A helical minibinder against the transcriptional regulator SarZ

Our target was SarZ, a helix-turn-helix transcriptional regulator from Eubacteriales. The site was a mostly helical surface, rich in lysine and arginine, with nonpolar and aromatic side chains among the charges.

The target sequence, possibly a single domain of the protein: MEVNEFSMKLNNLLIDTYDVLQQVEEWKVKKNTHLNLTISELHLLEVIGKYGDEGASISDIANDLSFTLPTITVAINKLVKKGYVTKRKSEEDKRMVYVTLTKMGKKVDNVHRYIHLKITREIAKDLEPDEQDALLRGLMKINSFFRQYLNN

The starting binder, 72 residues long: GLTRDEELDILQLIVAAIDESKNKKEAKKAVRKTAKLALKEAKKEPDFSPKIEEDIEDLEDAALEVVDIMMN

Co-folded model of the target and the binder:
Amino acid sequence: MEVNEFSMKLNNLLIDTYDVLQQVEEWKVKKNTHLNLTISELHLLEVIGKYGDEGASISDIANDLSFTLPTITVAINKLVKKGYVTKRKSEEDKRMVYVTLTKMGKKVDNVHRYIHLKITREIAKDLEPDEQDALLRGLMKINSFFRQYLNN
Amino acid sequence: GLTRDEELDILQLIVAAIDESKNKKEAKKAVRKTAKLALKEAKKEPDFSPKIEEDIEDLEDAALEVVDIMMN
């Protein structure tokens, strides 16, 4: 395949996949009608959940998401009021605040994780083993490329 | 409690059991059976705790909800 043709096809697929993923995120929110959460709040819960029971500092979250500390603090306070997270102060540095998921927040995070695993398993069923391997190698290279932009 | 990697291992077992199920009733039975087996294995470990049992129950509860959301 010629480089210009590949580049155009890749560009169209990246844009379309991003748009479709946004629609899938909206679908997950609608299917969880008992949740009082925005899409960005769901993503924030997922980020916090990665840190487990030890919790995420507000500084860690801000660094991971490229948001300002006031923006993260406001979003966390809303999630605390809704009952999805709790805050605690660090014993080593009282200016550091750590955030953990409540039982309700853990349920939302776990439901979200299950849905992602089911979707990726369905995708895998439609791919031959060599296609699976090629896709993973390609995505790893794309991920590394984009992360270089973020780290500068 | 369970580490993030231990949670992922259990999540993957439960999702596989759901995928092998033909309907919601069978899937919910498979979820409960898989969670029960995971708890039995966890109880054999010297670091088992009530928190680990709670974590496994939380994973089970979320999976039962996923069955309701994603299966007809």

The binder laid its first and third helices against the target, mainly along the stretch from Lys103 to Arg121. A script chose substitutions one at a time, and each mutant was compared with the best binder so far, the working design. Every structure and outcome here came from a model's prediction of the interface, and none was measured at the bench.

1. We began with G1N, which underperformed the starting design in silico. Position 1, in the loop at the binder's tip, only grazed the target's Asp53 as either glycine or asparagine. Farther away, the binder's Ile69 picked up a contact with the target's Asn32. Neither observation explained the decline, and glycine stayed.

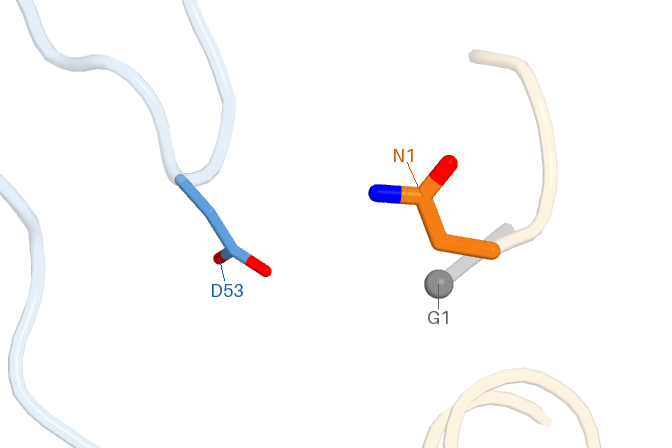
G1N near the target's Asp53, with the old side chain in gray, the new one in orange and target residues in blue, as in all the close-ups. Each close-up shows one of several predicted models, with close polar atoms joined by dashes; only those that persist from model to model count as bonds in the text.

2. L11Y, in the first helix, also underperformed. The leucine had rested against the target's Arg113 and Tyr114, whereas tyrosine lay against Arg113 and Leu117, and the whole binder shifted. Despite new packing elsewhere, the binder's Arg4 lost its hydrogen bond to the target's Gly49 backbone and its salt bridge to Asp109. The rigid ring was probably too bulky for the original pose, and leucine was retained.

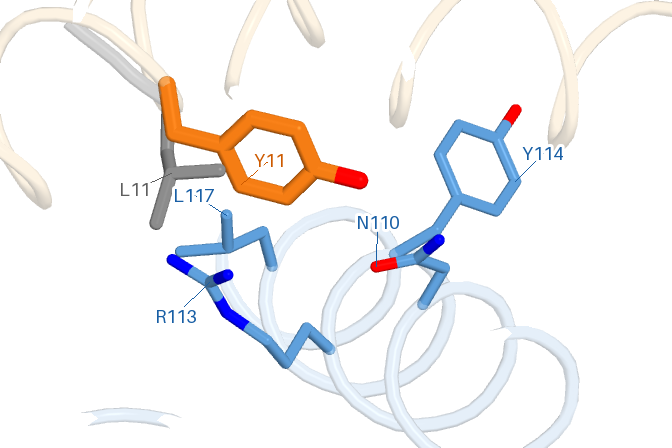
L11Y with the target's Asn110, Arg113, Tyr114 and Leu117, the old binder overlaid on the new pose.

3. With V66T, in the third helix, the mutant came out about level with the working design. Valine had touched the target's Val111 and Tyr114, and threonine kept only Tyr114. The two side chains have nearly the same branched shape, which may be why a hydroxyl was tolerated here. With no clear gain, valine remained.

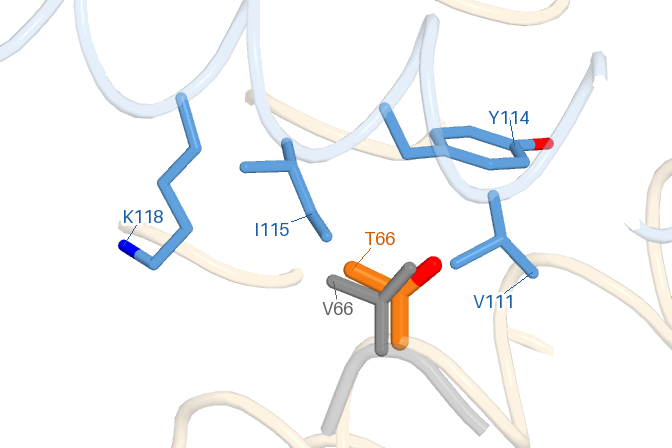
V66T beside the target's Val111, Tyr114, Ile115 and Lys118.

4. V66P underperformed in silico and was dropped. Proline touched the target's Asn32 and Tyr114 but let go of Val111, and across the interface the binder's Leu11 and Ile14 both came off Tyr114. Threonine had given up Val111 at no evident cost, so the likelier culprit was the backbone. Proline cannot donate the hydrogen bond that a helix needs, and a distortion here could have disturbed the neighboring helix.

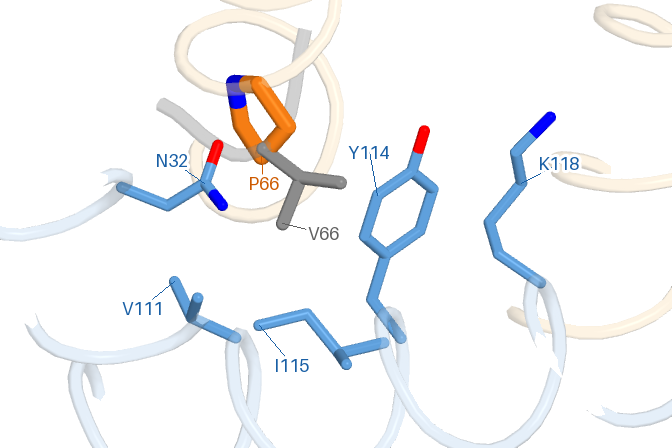
V66P with the target's Asn32, Val111, Tyr114, Ile115 and Lys118.

5. A16S made no appreciable difference. Alanine, in the first helix, had only brushed the target's Arg121, and serine did the same. A small side chain at this edge of the interface seemed to have little to do, and the working design kept alanine.

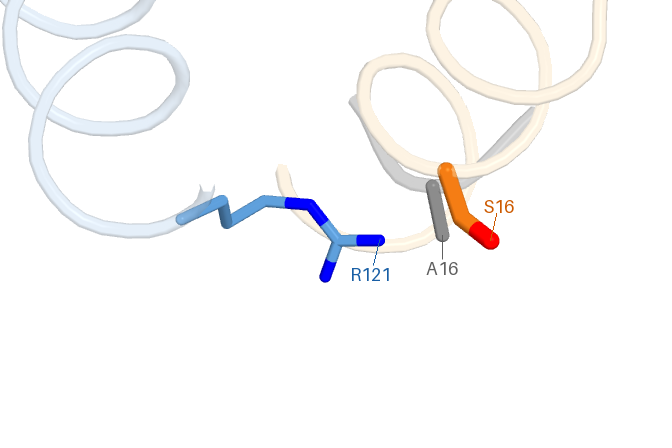
A16S next to the target's Arg121.

6. R4W underperformed by a wide margin. Near the start of the first helix, arginine had formed a salt bridge with the target's Asp109 and a hydrogen bond to the backbone of Gly49. Tryptophan preserved the packing against Gly49, Lys50 and Arg113 but made neither polar link. Those links apparently mattered far more than any relief from removing a positive charge near the target's Arg113, so arginine stayed.

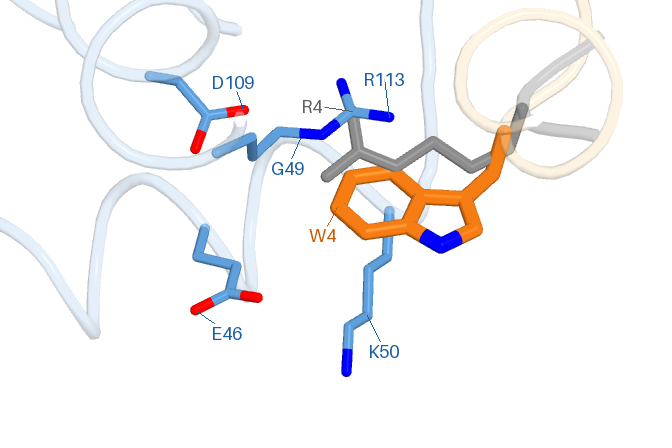
R4W among the target's Glu46, Gly49, Lys50, Asp109 and Arg113.

7. The A63E mutant likewise underperformed badly and was discarded. Both alanine and glutamate, in the third helix, touched the target's Tyr114, but the surroundings changed. The binder's Ile14 left that ring, Val15 left the target's Lys118, and the backbone of the binder's Leu59 lost its hydrogen bond with Tyr114. A longer, charged side chain probably crowded a snug, largely nonpolar spot.

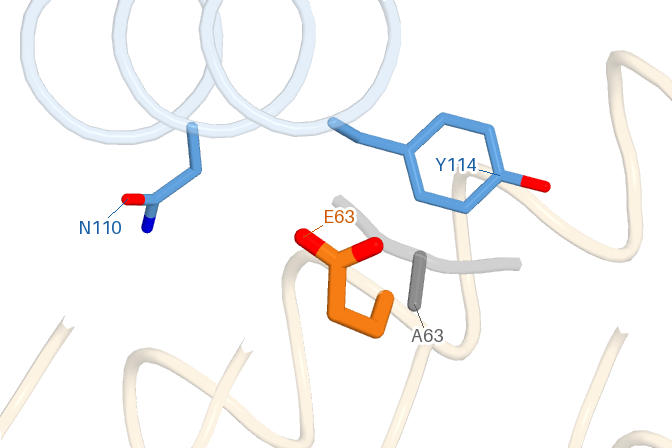
A63E beside the target's Asn110 and Tyr114.

8. For D58P, the result was a large underperformance in silico. Aspartate, in the third helix, had made a salt bridge with the target's Lys103, while proline instead leaned on Lys106. The lost charge pair might have contributed, but proline also interrupts a helix's backbone hydrogen bonds, and this mutant alone could not separate the two effects. It was not kept.

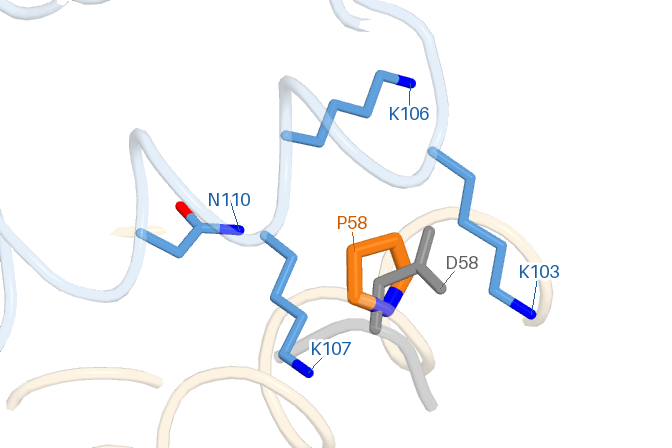
D58P with the target's Lys103, Lys106, Lys107 and Asn110.

9. K51A performed much like the working design. The lysine, in the third helix, had paired with the target's Asp53 while sitting near the like-charged Lys106. Alanine made no lasting contact, and the binder's Glu54 gained a salt bridge to the target's Lys103. The gains and losses may have canceled, or this position may simply have mattered little. Lysine stayed.

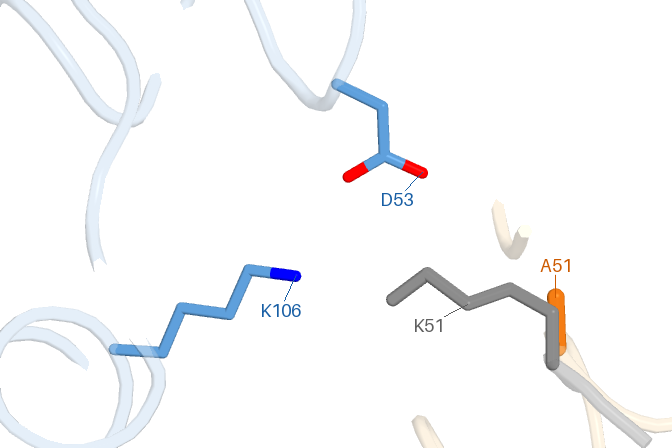
K51A near the target's Asp53 and Lys106.

10. D58L outperformed the working design in silico and took its place. Leucine gave up aspartate's salt bridge and nestled against the target's Lys103 and Lys106. The binder's Glu54 and Glu7 now paired with those lysines, respectively. Lysine has a long hydrocarbon stem, so leucine plausibly covered the stems while other residues met the charged tips. Leucine also favors helices, and its gain suggested that proline's trouble had lain more in the backbone than in the missing charge.

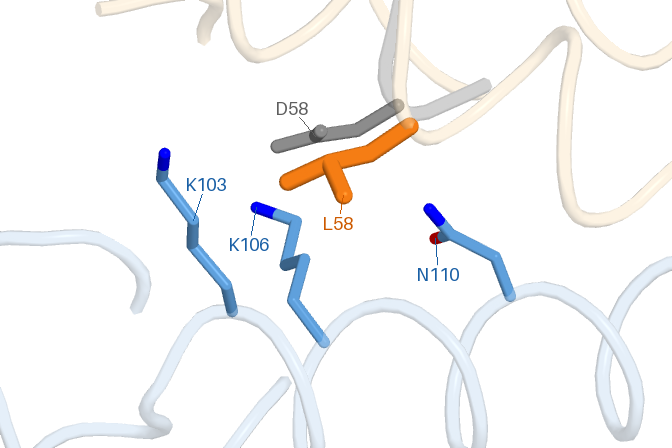
D58L with the target's Lys103, Lys106 and Asn110.

11. E65R heavily underperformed the new working design, which carried Leu58. In that design, Glu65 of the third helix made a hydrogen bond to the target's Asn32, formed a salt bridge with Lys107 and touched Val111. Arginine kept only the Val111 contact. Reversing the charge beside a lysine likely turned attraction into repulsion, and glutamate was retained.

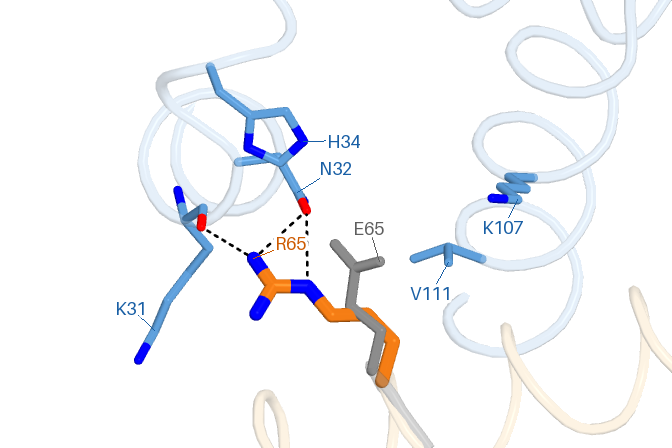
E65R among the target's Lys31, Asn32, His34, Lys107 and Val111.

12. L58Y also underperformed sharply, leaving leucine in place. Tyrosine touched the same target residues, Lys103 and Lys106, although the binder's Glu54 no longer packed against Lys103 and its Val66 slipped off the target's Ile115. These changes hardly accounted for so large a drop. Perhaps the broad ring fitted the lysine stems less well than a compact aliphatic side chain did.

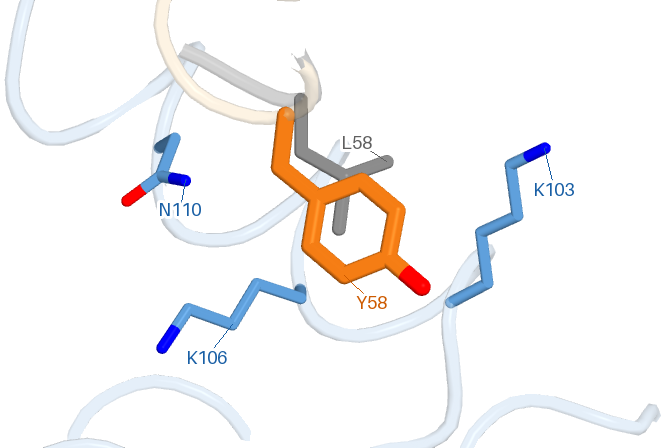
L58Y with the target's Lys103, Lys106 and Asn110.

13. V15F, in the first helix, underperformed in silico. Phenylalanine reached the same target residues as valine: Tyr114, Leu117, Lys118 and Arg121. Around it, however, the binder lost the Asp19 salt bridge to the target's Lys118, the Leu11 packing against Arg113 and the Leu59 backbone hydrogen bond with Tyr114. The extra bulk seemed to wedge the surfaces apart, and valine stayed.

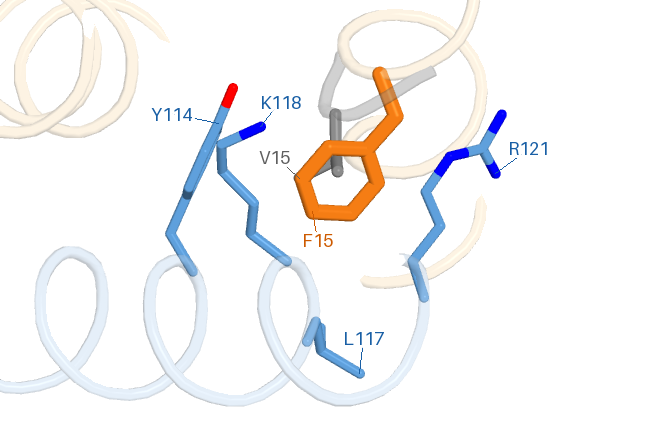
V15F against the target's Tyr114, Leu117, Lys118 and Arg121.

14. V66P came up again, now alongside Leu58, and again it underperformed and was set aside. Valine here touched the target's Val111, Tyr114 and Ile115, while proline touched Asn32 and Tyr114. As before, the binder's Leu11 and Ile14 left Tyr114, and its Arg4 moved a hydrogen bond from the target's Gly49 backbone to that of Glu46. The repeated pattern supported the idea that proline unsettled the binder well beyond its own position.

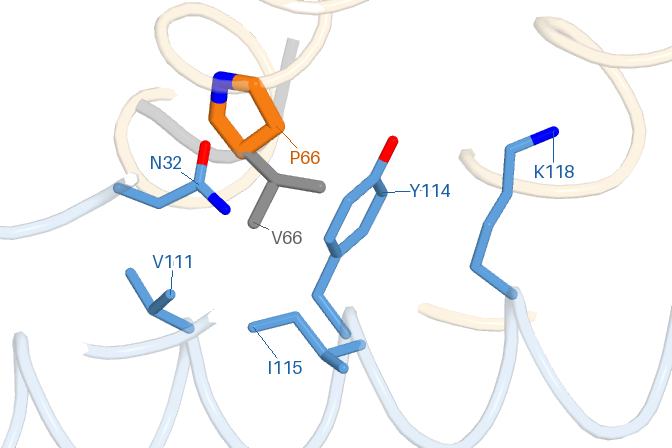
V66P in the Leu58 design, with the target's Asn32, Val111, Tyr114, Ile115 and Lys118.

15. The M70Q mutant underperformed the working design. Near the end of the third helix, methionine had lain against the target's Trp27, Ile115 and Lys118. Glutamine left all of them for Asn32, and the binder's Ile14 lost touch with the target's Tyr114. Although similar in length, glutamine ends in a polar amide, which presumably suited this greasy patch poorly. Methionine was kept.

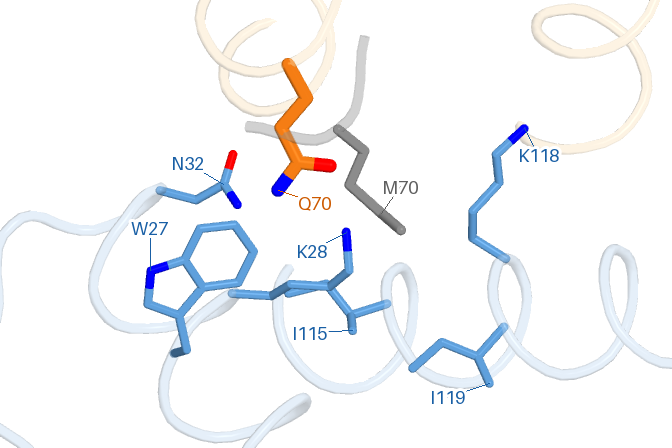
M70Q with the target's Trp27, Lys28, Asn32, Ile115, Lys118 and Ile119.

16. E65L underperformed in silico, so glutamate remained. Leucine merely skimmed the target's Asn32, Lys107 and Val111, with neither the hydrogen bond nor the salt bridge that glutamate had made. Taken with the steeper fall for arginine, this suggested that the acidic group itself was useful: removing it cost something, and reversing its charge cost more.

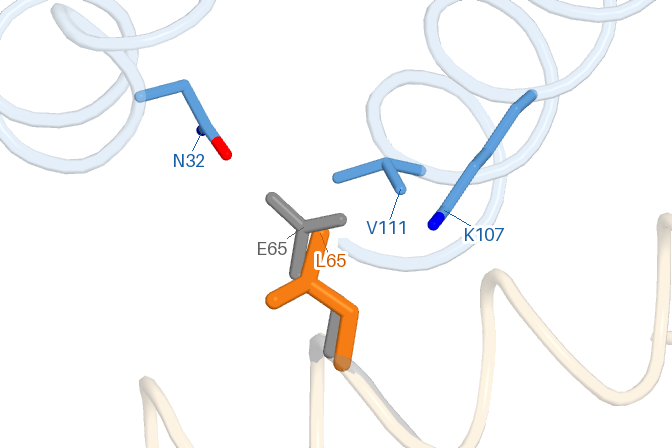
E65L beside the target's Asn32, Lys107 and Val111.

17. L11M outperformed the working design in silico and was adopted. Methionine kept leucine's contacts with the target's Arg113 and Tyr114 and also reached Asn110. The binder's Arg4 gained a backbone hydrogen bond with Arg113 and its Leu8 met the target's Leu117, although some contacts went, including the salt bridge from the binder's Glu54 to Lys103. A slender, flexible chain could evidently follow this surface where tyrosine's ring had shifted the pose.

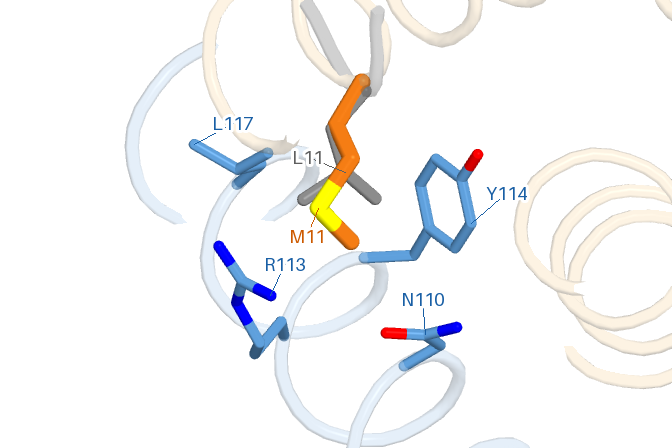
L11M with the target's Asn110, Arg113, Tyr114 and Leu117.

The best design overall carried D58L and L11M. It far outperformed the starting binder in silico, and its interface was predicted with confidence, though whether it really binds remained unknown.

The final binder sequence: GLTRDEELDIMQLIVAAIDESKNKKEAKKAVRKTAKLALKEAKKEPDFSPKIEEDIELLEDAALEVVDIMMN

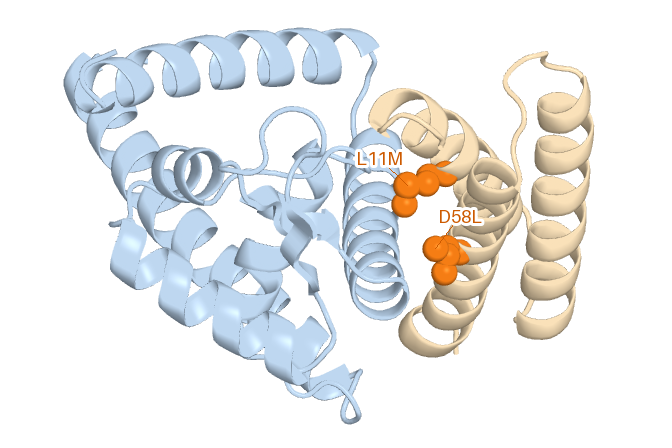
The whole final complex, with the target in pale blue, the binder in pale orange and the side chains that differ from the start as orange spheres.

So what did this target want? The predictions favored a close nonpolar fit around its Tyr114, supplied by the binder's Met11, Ile14, Val15, Ala62, Ala63 and Val66, with a hydrogen bond from the Leu59 backbone. Position 11 did best with a flexible nonpolar chain, positions 15 and 63 with small ones, and position 66 accepted either valine or threonine. To either side, the predictions preferred the binder's Met70 against the target's Trp27 and Ile115, and its Leu58 against the stem of Lys106.

Around that core, they favored particular polar partners: the binder's Arg4 for the target's Asp109 and Gly49 backbone, and its Glu65 for Lys107 and Asn32. The binder's Glu7, Asp19 and Asp61 also paired with basic target residues, though none was varied, while positions 16 and 51 tolerated the changes tried. The things to avoid, in these predictions, were aromatic rings at binder positions 4, 11, 15 and 58, proline within the third helix, glutamate at 63, a polar amide at 70 and, at 65, the loss or especially the reversal of the negative charge.